# A minibinder for glutaredoxin-1 from Neocopepoda

The starting design is a helical minibinder of 88 residues that lays its second helix across glutaredoxin-1 from Neocopepoda. All structures and effects on binding described here come from computer prediction, not from experiment.

Target sequence: MTNKDKSYVEGQIKSKKVFVISKTYCPFATKAKDVLKKYDISPENIEILEIDGSEFCEEIQDYMKSLTGARTVPRVFIGGECIGGGSETESLHKSKKLEPMLKNVGAI

Starting binder sequence: QSLLERIDEYENKDINDPTYPEDLHDLFDSMRRKLKKGNASEEEKERFEKIFIEYTELILKAPKEDELAYNGFKKLIEELKKLLFENQ

Structure prediction before any mutation:
């Protein structure tokens, strides 16, 4: 991954209230996005990067492993902190912990 | 980490590990993408593209009791490994 691609991803993690690394065909990523849709997050507060069309897809995933400990999509960031993937996102939703997290960072 | 190392890790992964389906899908996707960039025939590329789609659909429907399906995909990973690295 070039410095520009790394800087872009780092910038989105730091600047977006919700940021998701995703692939359009990944069922786990779809689950995370469906969970997030339940919260009426304003479009300016969420950015979803679909990496499956990028020639840097594998490099972005390698960077995610170094940053978060896992390379799989989705990687879900709230307020700059990785909360995990689809299962973790769904678990937080079902335990009613996701809404306070989103409110705390001003995403909702 | 190299794709071969990731294949070895997957082959030794506990099927009951909660990350097993995600890691398998990720591994298959990486191998499929490598096949598409290589010198395999268009027929072979299309075959594994179709298998990847079928696996993705299975994951969407798979409860925990689909262990036999996951073992079936382990055999497909072995086949894809040979195609990518052992020159059949």

At one end of helix 2, the binder's Pro21 and Glu22 rest against target Phe28, while its His25 lies along the target stretch Tyr25, Cys26, Pro27 and Phe28. From helix 3, binder Phe52 meets target Tyr25, and binder Thr56 and Leu60 meet target Pro27.

The rest is largely polar. Binder Asp26 forms salt bridges with target Lys23 and Arg71 and a hydrogen bond with target Gln61. Binder Asp29 also pairs with target Lys23 and, like binder Arg32, hydrogen-bonds to target Tyr25. Target Glu58 engages the binder's Ser30 and Arg6, and binder Arg33 reaches the target backbone at Asp52 and Ser54.

Each design is made from the baseline, the best design so far, and compared with it.

## Ile7Val/His25Phe/Ser30Arg

Ile7Val/His25Phe/Ser30Arg scores far below the baseline. Binder position 7 stays clear of the target, and the new phenylalanine covers the same stretch as the histidine. Binder Arg30 replaces serine's hydrogen bond to target Glu58 with a salt bridge, but sits against the like charge of target Arg71, and binder Arg6 loses its hold on both. Crowding at position 30 is a plausible cause, though the changes are not separated.

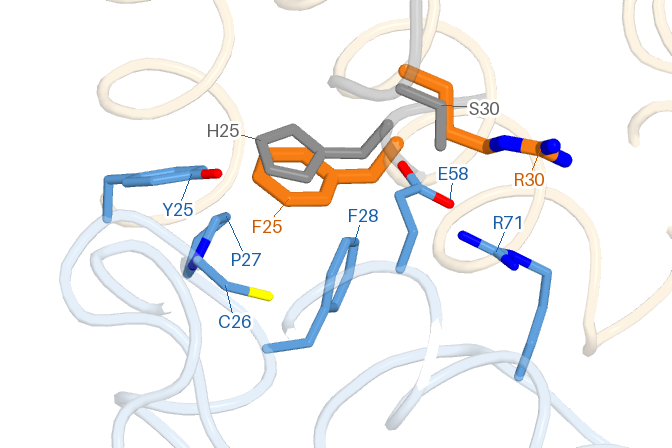
His25Phe and Ser30Arg with target Tyr25 to Phe28, Glu58 and Arg71, showing old side chains in gray, new ones in orange and target residues in blue. Dashes in these pictures mark polar contacts in a single prediction; only those that persist from model to model count as bonds in the text.

## Asn39Glu

With Asn39Glu, the design scores below the baseline. Neither side chain at this binder loop position engages the target. Elsewhere, binder Asp66, Leu68 and Phe73 gain contacts, while binder Phe52 and Thr56 leave target Tyr25 and Pro27. The effect appears indirect, and the contacts do not establish its cause.

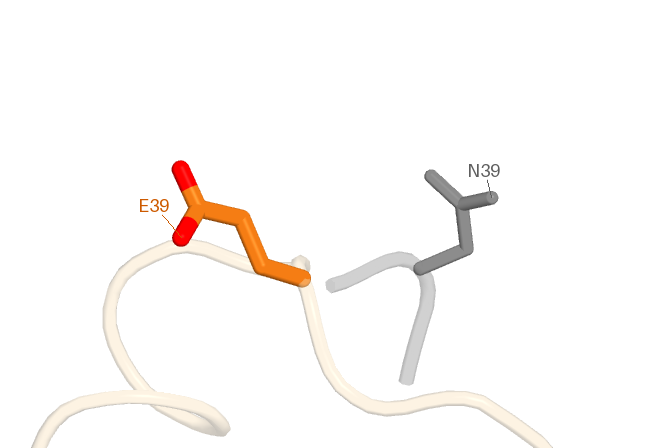
Asn39Glu, with the old binder laid onto the new pose and no target residue near enough to draw.

## Glu22Gln

Glu22Gln scores about level with the baseline and is not kept. Glutamine preserves the binder's contact with target Phe28 and adds a hydrogen bond to target Ser87. The two side chains are similar in shape, which suggests that the negative charge is dispensable here.

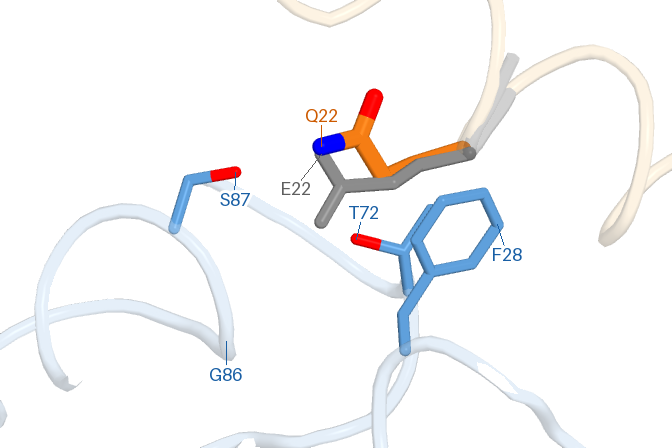
Glu22Gln with target Phe28, Thr72, Gly86 and Ser87.

## Glu22Pro

Glu22Pro scores far below the baseline, and the prediction no longer settles on a reliable complex. Proline lacks the reach that glutamate and glutamine offer toward target Phe28. Directly after binder Pro21, its rigid ring may also distort this end of helix 2.

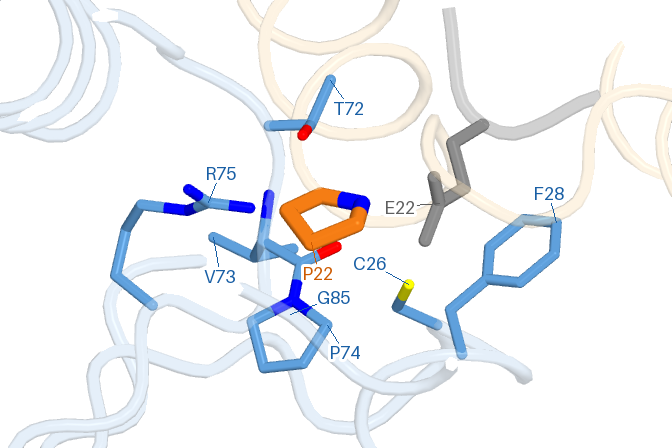
Glu22Pro laid onto the earlier design's pose, with target residues including Cys26, Phe28 and Thr72.

## Pro21Leu/Glu22Leu/Asp23Thr

Pro21Leu/Glu22Leu/Asp23Thr gives a design that scores well below the baseline. Binder Leu22 lies against target Phe28 and Thr72, but Leu21 only grazes Phe28, and binder position 23 loses its faint contact with Thr72. Binder His25 also leaves target Pro27, and binder Arg32 no longer bonds to target Tyr25. Together the changes seem to unseat helix 2, despite the added hydrophobic surface.

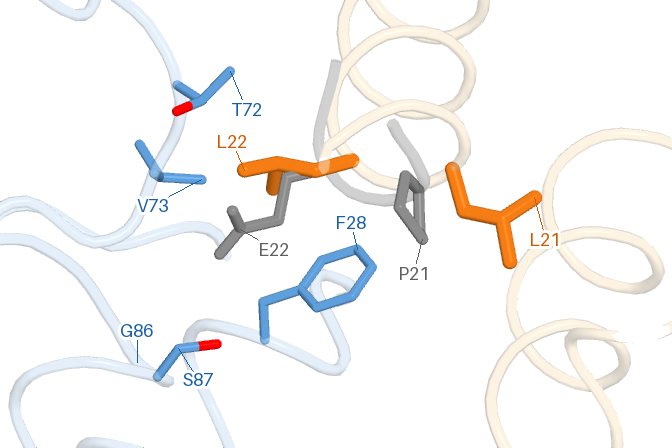
Glu22Leu and Pro21Leu with target Phe28, Thr72, Val73, Gly86 and Ser87.

## Phe52Val

The Phe52Val design scores far below the baseline. Valine does not reach target Tyr25 as phenylalanine did. Binder Thr56 and Leu60 also lose target Pro27, and binder Arg32 loses its bond to target Tyr25. Such widespread loss suggests that the large ring helps hold helices 2 and 3 in position.

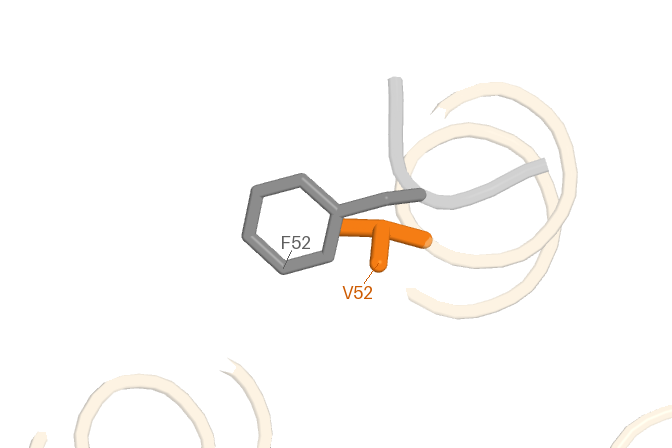
Phe52Val, with the old binder laid onto the new pose and no target residue within drawing range.

## Pro21Ser

Pro21Ser scores roughly even with the baseline, which stays in place. Serine only brushes target Phe28, where proline sat firmly, and binder His25 loses target Pro27. Close packing from binder position 21 therefore seems optional.

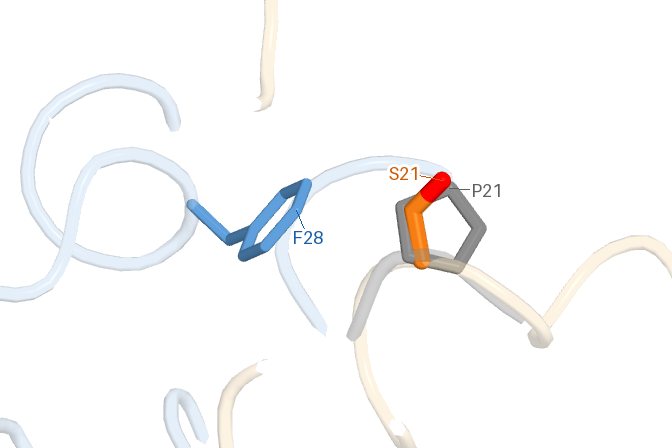
Pro21Ser beside target Phe28.

## His25Phe/Ile53Glu/Thr56Ser

His25Phe/Ile53Glu/Thr56Ser scores above the baseline, and all three changes carry forward. Binder Phe25 covers target Tyr25 through Phe28 as histidine did, with a less polar ring that may better suit this hydrophobic surface. Binder Ser56 has only light contact with target Tyr25 and Pro27, whereas threonine sat against Pro27. Binder position 53 remains off the interface.

No single change can take the credit. Still, phenylalanine is evidently acceptable at position 25, which shifts suspicion in the first design toward Ser30Arg or Ile7Val.

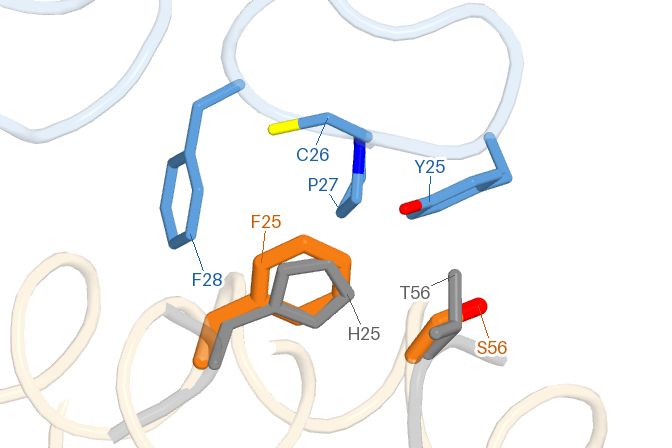
His25Phe and Thr56Ser with target Tyr25, Cys26, Pro27 and Phe28.

## Ser30Tyr

Ser30Tyr scores far below the new baseline. The binder's tyrosine leans against target Glu58 without the hydrogen bond that serine made. Together with the earlier arginine design, this suggests that the space beside target Glu58 and Arg71 suits a small polar side chain.

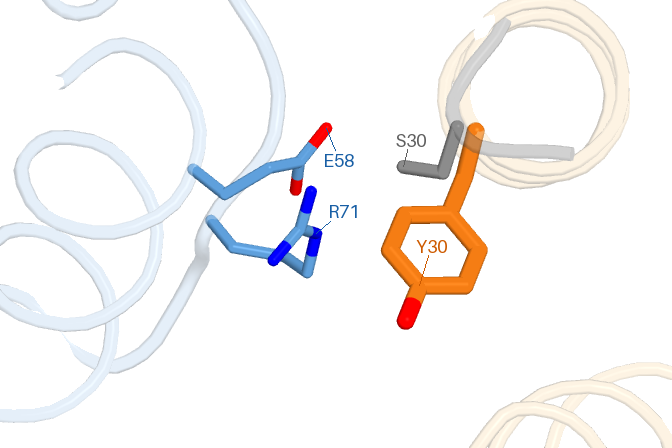
Ser30Tyr with target Glu58 and Arg71.

## Phe25Leu/Asp26Asn/Arg32His

Combining Phe25Leu/Asp26Asn/Arg32His yields a design that scores far below the baseline and has no dependable placement on the target. The changes remove the binder's aromatic ring over target Pro27 and Phe28, the charge that paired with target Arg71, and the long side chain that bonded to target Tyr25. Any or all could matter.

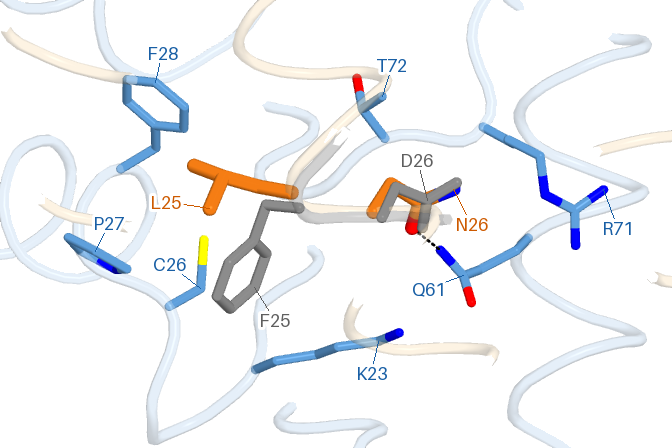
Asp26Asn and Phe25Leu with target Lys23, Cys26 to Phe28, Gln61, Arg71 and Thr72.

## Asp26Glu/Arg33His/Lys37Asn

Asp26Glu/Arg33His/Lys37Asn scores a long way below the baseline. Binder Glu26 keeps the links to target Arg71 and Gln61 and adds a salt bridge to target Lys23. Binder His33, however, gives up arginine's contacts with target Asp52 and Cys57 and merely skims target Tyr25. Binder position 37 makes no lasting contact either way. Both Arg6 and Ser30 of the binder lose target Glu58, so this side of the interface seems to loosen.

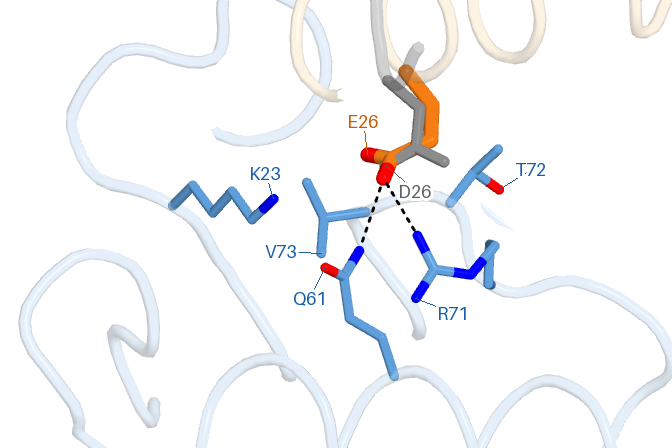
Asp26Glu with target Lys23, Gln61, Arg71, Thr72 and Val73.

## Arg6Glu

Arg6Glu scores below the baseline. Reversing this charge in binder helix 1 turns a like-charge encounter with target Arg71 into a salt bridge, but gives up the salt bridge to target Glu58. Binder Ser30 loses its bond to Glu58 too. New pairings from binder Glu9 and Lys37 do not make up the difference, perhaps because the polar network around Ser30 is disturbed.

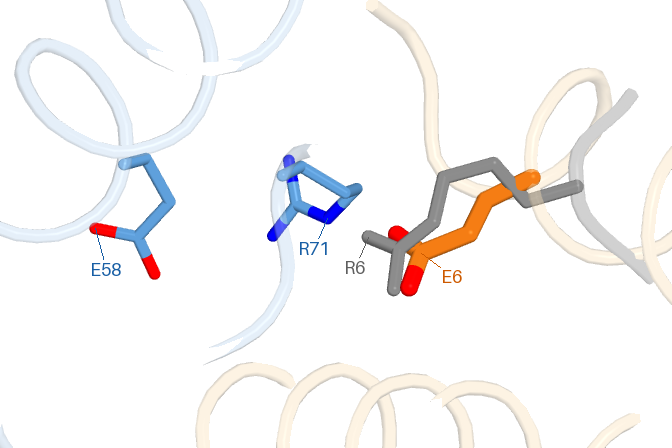
Arg6Glu with target Glu58 and Arg71.

## Gln1Glu/Asp26Glu/Arg32Gln

With Gln1Glu/Asp26Glu/Arg32Gln, the design scores far below the baseline. Binder position 1 loses its hydrogen bond to target Lys65, and the shorter Gln32 no longer reaches target Tyr25. Binder Glu26 pairs with target Lys23 instead of Arg71, and binder Arg6 and Ser30 again let go of target Glu58. That repeated loss hints that glutamate's extra length displaces helix 2, although other changes accompany it each time.

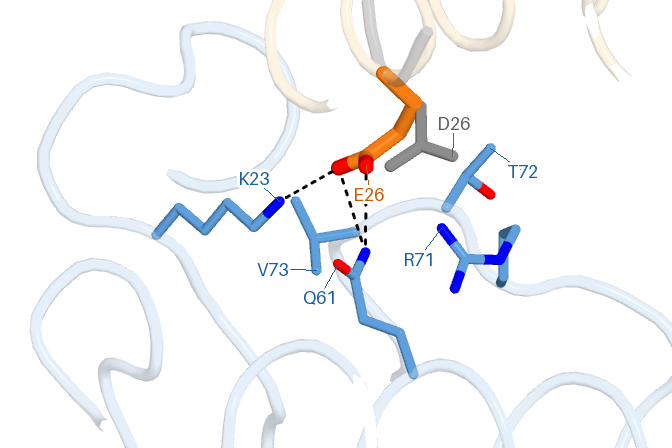
Asp26Glu with target Lys23, Gln61, Arg71, Thr72 and Val73.

## Leu60Phe

Leu60Phe scores about the same as the baseline and is not adopted. The larger ring keeps the binder's contacts with target Pro27 and Phe28 and extends to target Lys31. This spot appears to accept either hydrophobic side chain, with no predicted benefit from extra bulk.

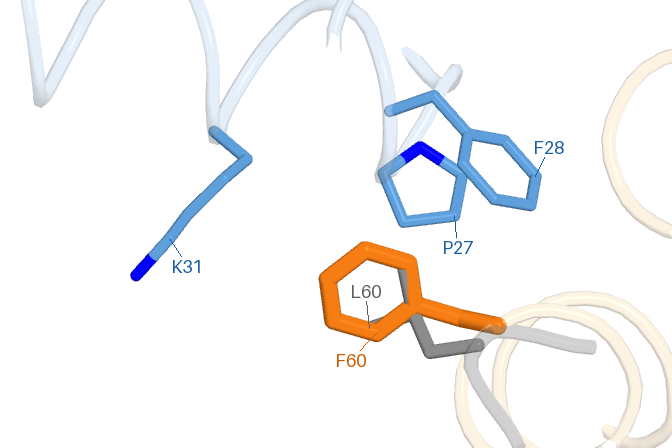
Leu60Phe with target Pro27, Phe28 and Lys31.

## Arg6Lys/Asp29Glu/Arg33Gln

Arg6Lys/Asp29Glu/Arg33Gln scores far below the baseline, and the binder's position becomes uncertain. The original side chains tied the binder to target Glu58, to Lys23 and Tyr25, and to the Asp52 backbone, respectively. Two of the changes conserve charge, so length and hydrogen-bond geometry may matter, though losing Arg33 could be enough.

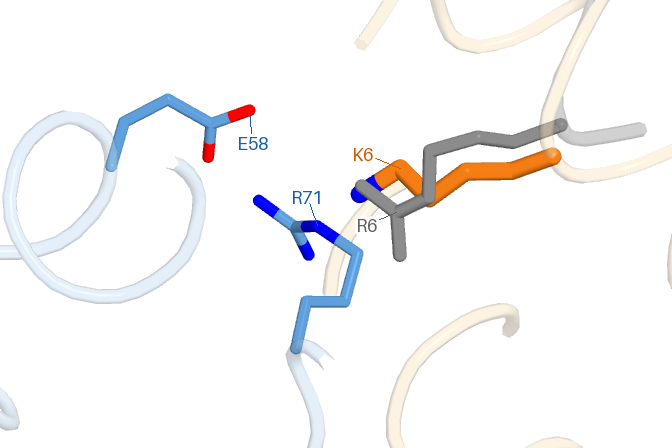
Arg6Lys with target Glu58 and Arg71.

## Pro63Leu

Pro63Leu scores above the baseline and becomes the new one. Neither residue at this helix 3 position makes lasting contact with the target. Nearby, binder Asp66 gains a salt bridge to target Lys31, and binder Glu22 shifts its hydrogen bond to the backbone of target Ser87, close to the like charge of target Glu88. Binder Arg6 loses target Glu58, and binder Phe52 leaves target Tyr25. Replacing proline may let helix 3 and the following loop settle differently, but the contacts alone do not explain the gain.

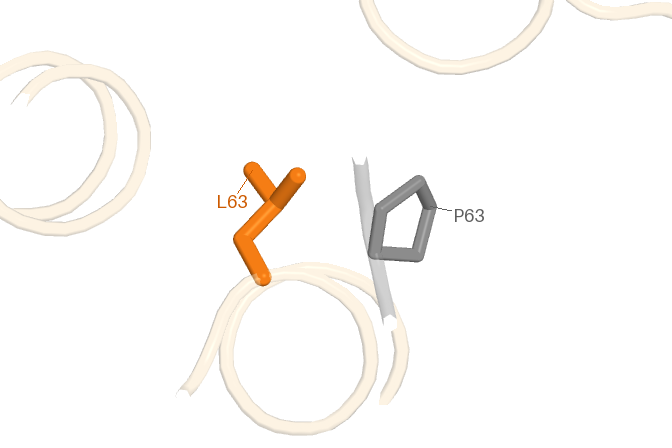
Pro63Leu, with the old binder laid onto the new pose and no target residue close enough to show.

## Glu49Lys

Glu49Lys scores on a par with the baseline and is not retained. This helix 3 position of the binder stays away from the target with either charge, which probably explains the indifference.

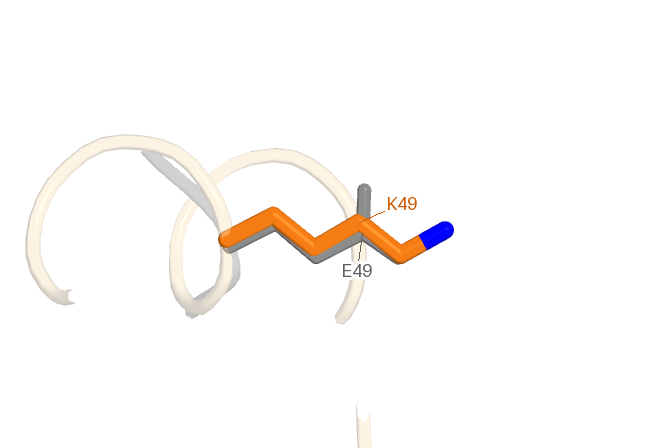
Glu49Lys, with no target residue near enough to draw.

## Asp26Glu/Asp29Glu/Arg32Met

Asp26Glu/Asp29Glu/Arg32Met scores far below the baseline. Binder Glu26 pairs with target Lys23 and Arg71 but leaves target Thr72. Binder Glu29 rests against Lys23 without aspartate's salt bridge or its hydrogen bond to target Tyr25, and binder Met32 only grazes that tyrosine. Binder Ser30 also loses its bonds to target Glu58 and Arg71. The longer acids probably fit this network poorly, though the loss of Arg32 may contribute as well.

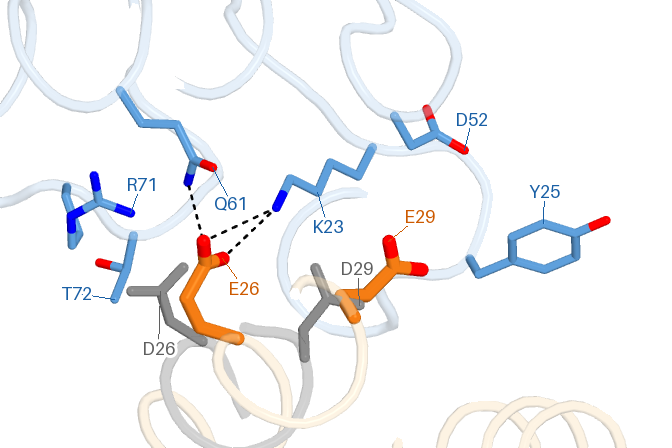
Asp26Glu and Asp29Glu with target Lys23, Tyr25, Asp52, Gln61, Arg71 and Thr72.

## The resulting design

The best design overall carries His25Phe/Ile53Glu/Thr56Ser/Pro63Leu. It scores far above the starting design, and its interface is predicted with confidence.

Final binder sequence: QSLLERIDEYENKDINDPTYPEDLFDLFDSMRRKLKKGNASEEEKERFEKIFEEYSELILKALKEDELAYNGFKKLIEELKKLLFENQ

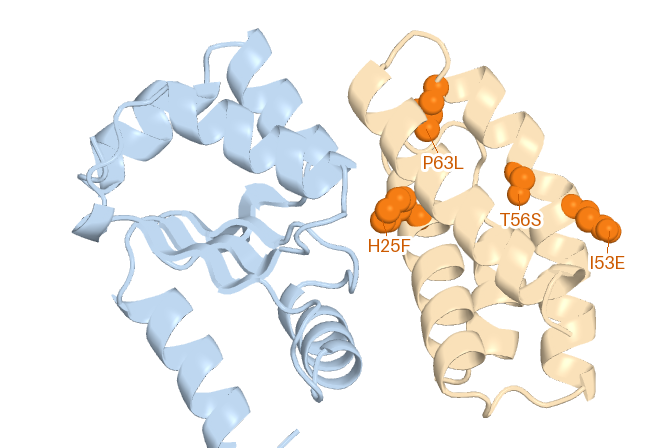
The whole final complex, with the target in pale blue, the binder in pale orange and side chains that differ from the start as orange spheres.

## What this target wants from a binder

The predictions favor nonpolar cover over the target's Tyr25 to Phe28 stretch. Binder Phe25 supplies its center, Pro21 and Glu22 flank target Phe28, and Leu68, Ala69 and Phe73 from helix 4 add cover around target Pro27 and Phe28. A large side chain at binder position 52 is also favored, possibly as internal support, since the best design has lost its direct contact.

Beside this patch, the predictions favor closely fitted polar side chains on helix 2: aspartate at 26 for target Arg71 and Gln61, aspartate at 29 for target Lys23 and Tyr25, and serine at 30 for target Glu58 and Arg71. Arginine at binder position 32 bonds to target Tyr25, and at 33 it ends up against target Cys57 and Glu58. The evidence for positions 26, 29, 32 and 33 comes only from combined changes, but every design that alters them scores far below its baseline.

The predictions argue against bulk at binder position 30, proline at 22, valine at 52, glutamate at 6 or 39, and longer acids at 26 and 29. They tolerate serine at 21, glutamine at 22, lysine at 49 and phenylalanine at 60, and they prefer leucine to proline at 63. An added salt bridge is no assurance of stronger predicted binding when the hydrogen bonds around it are lost.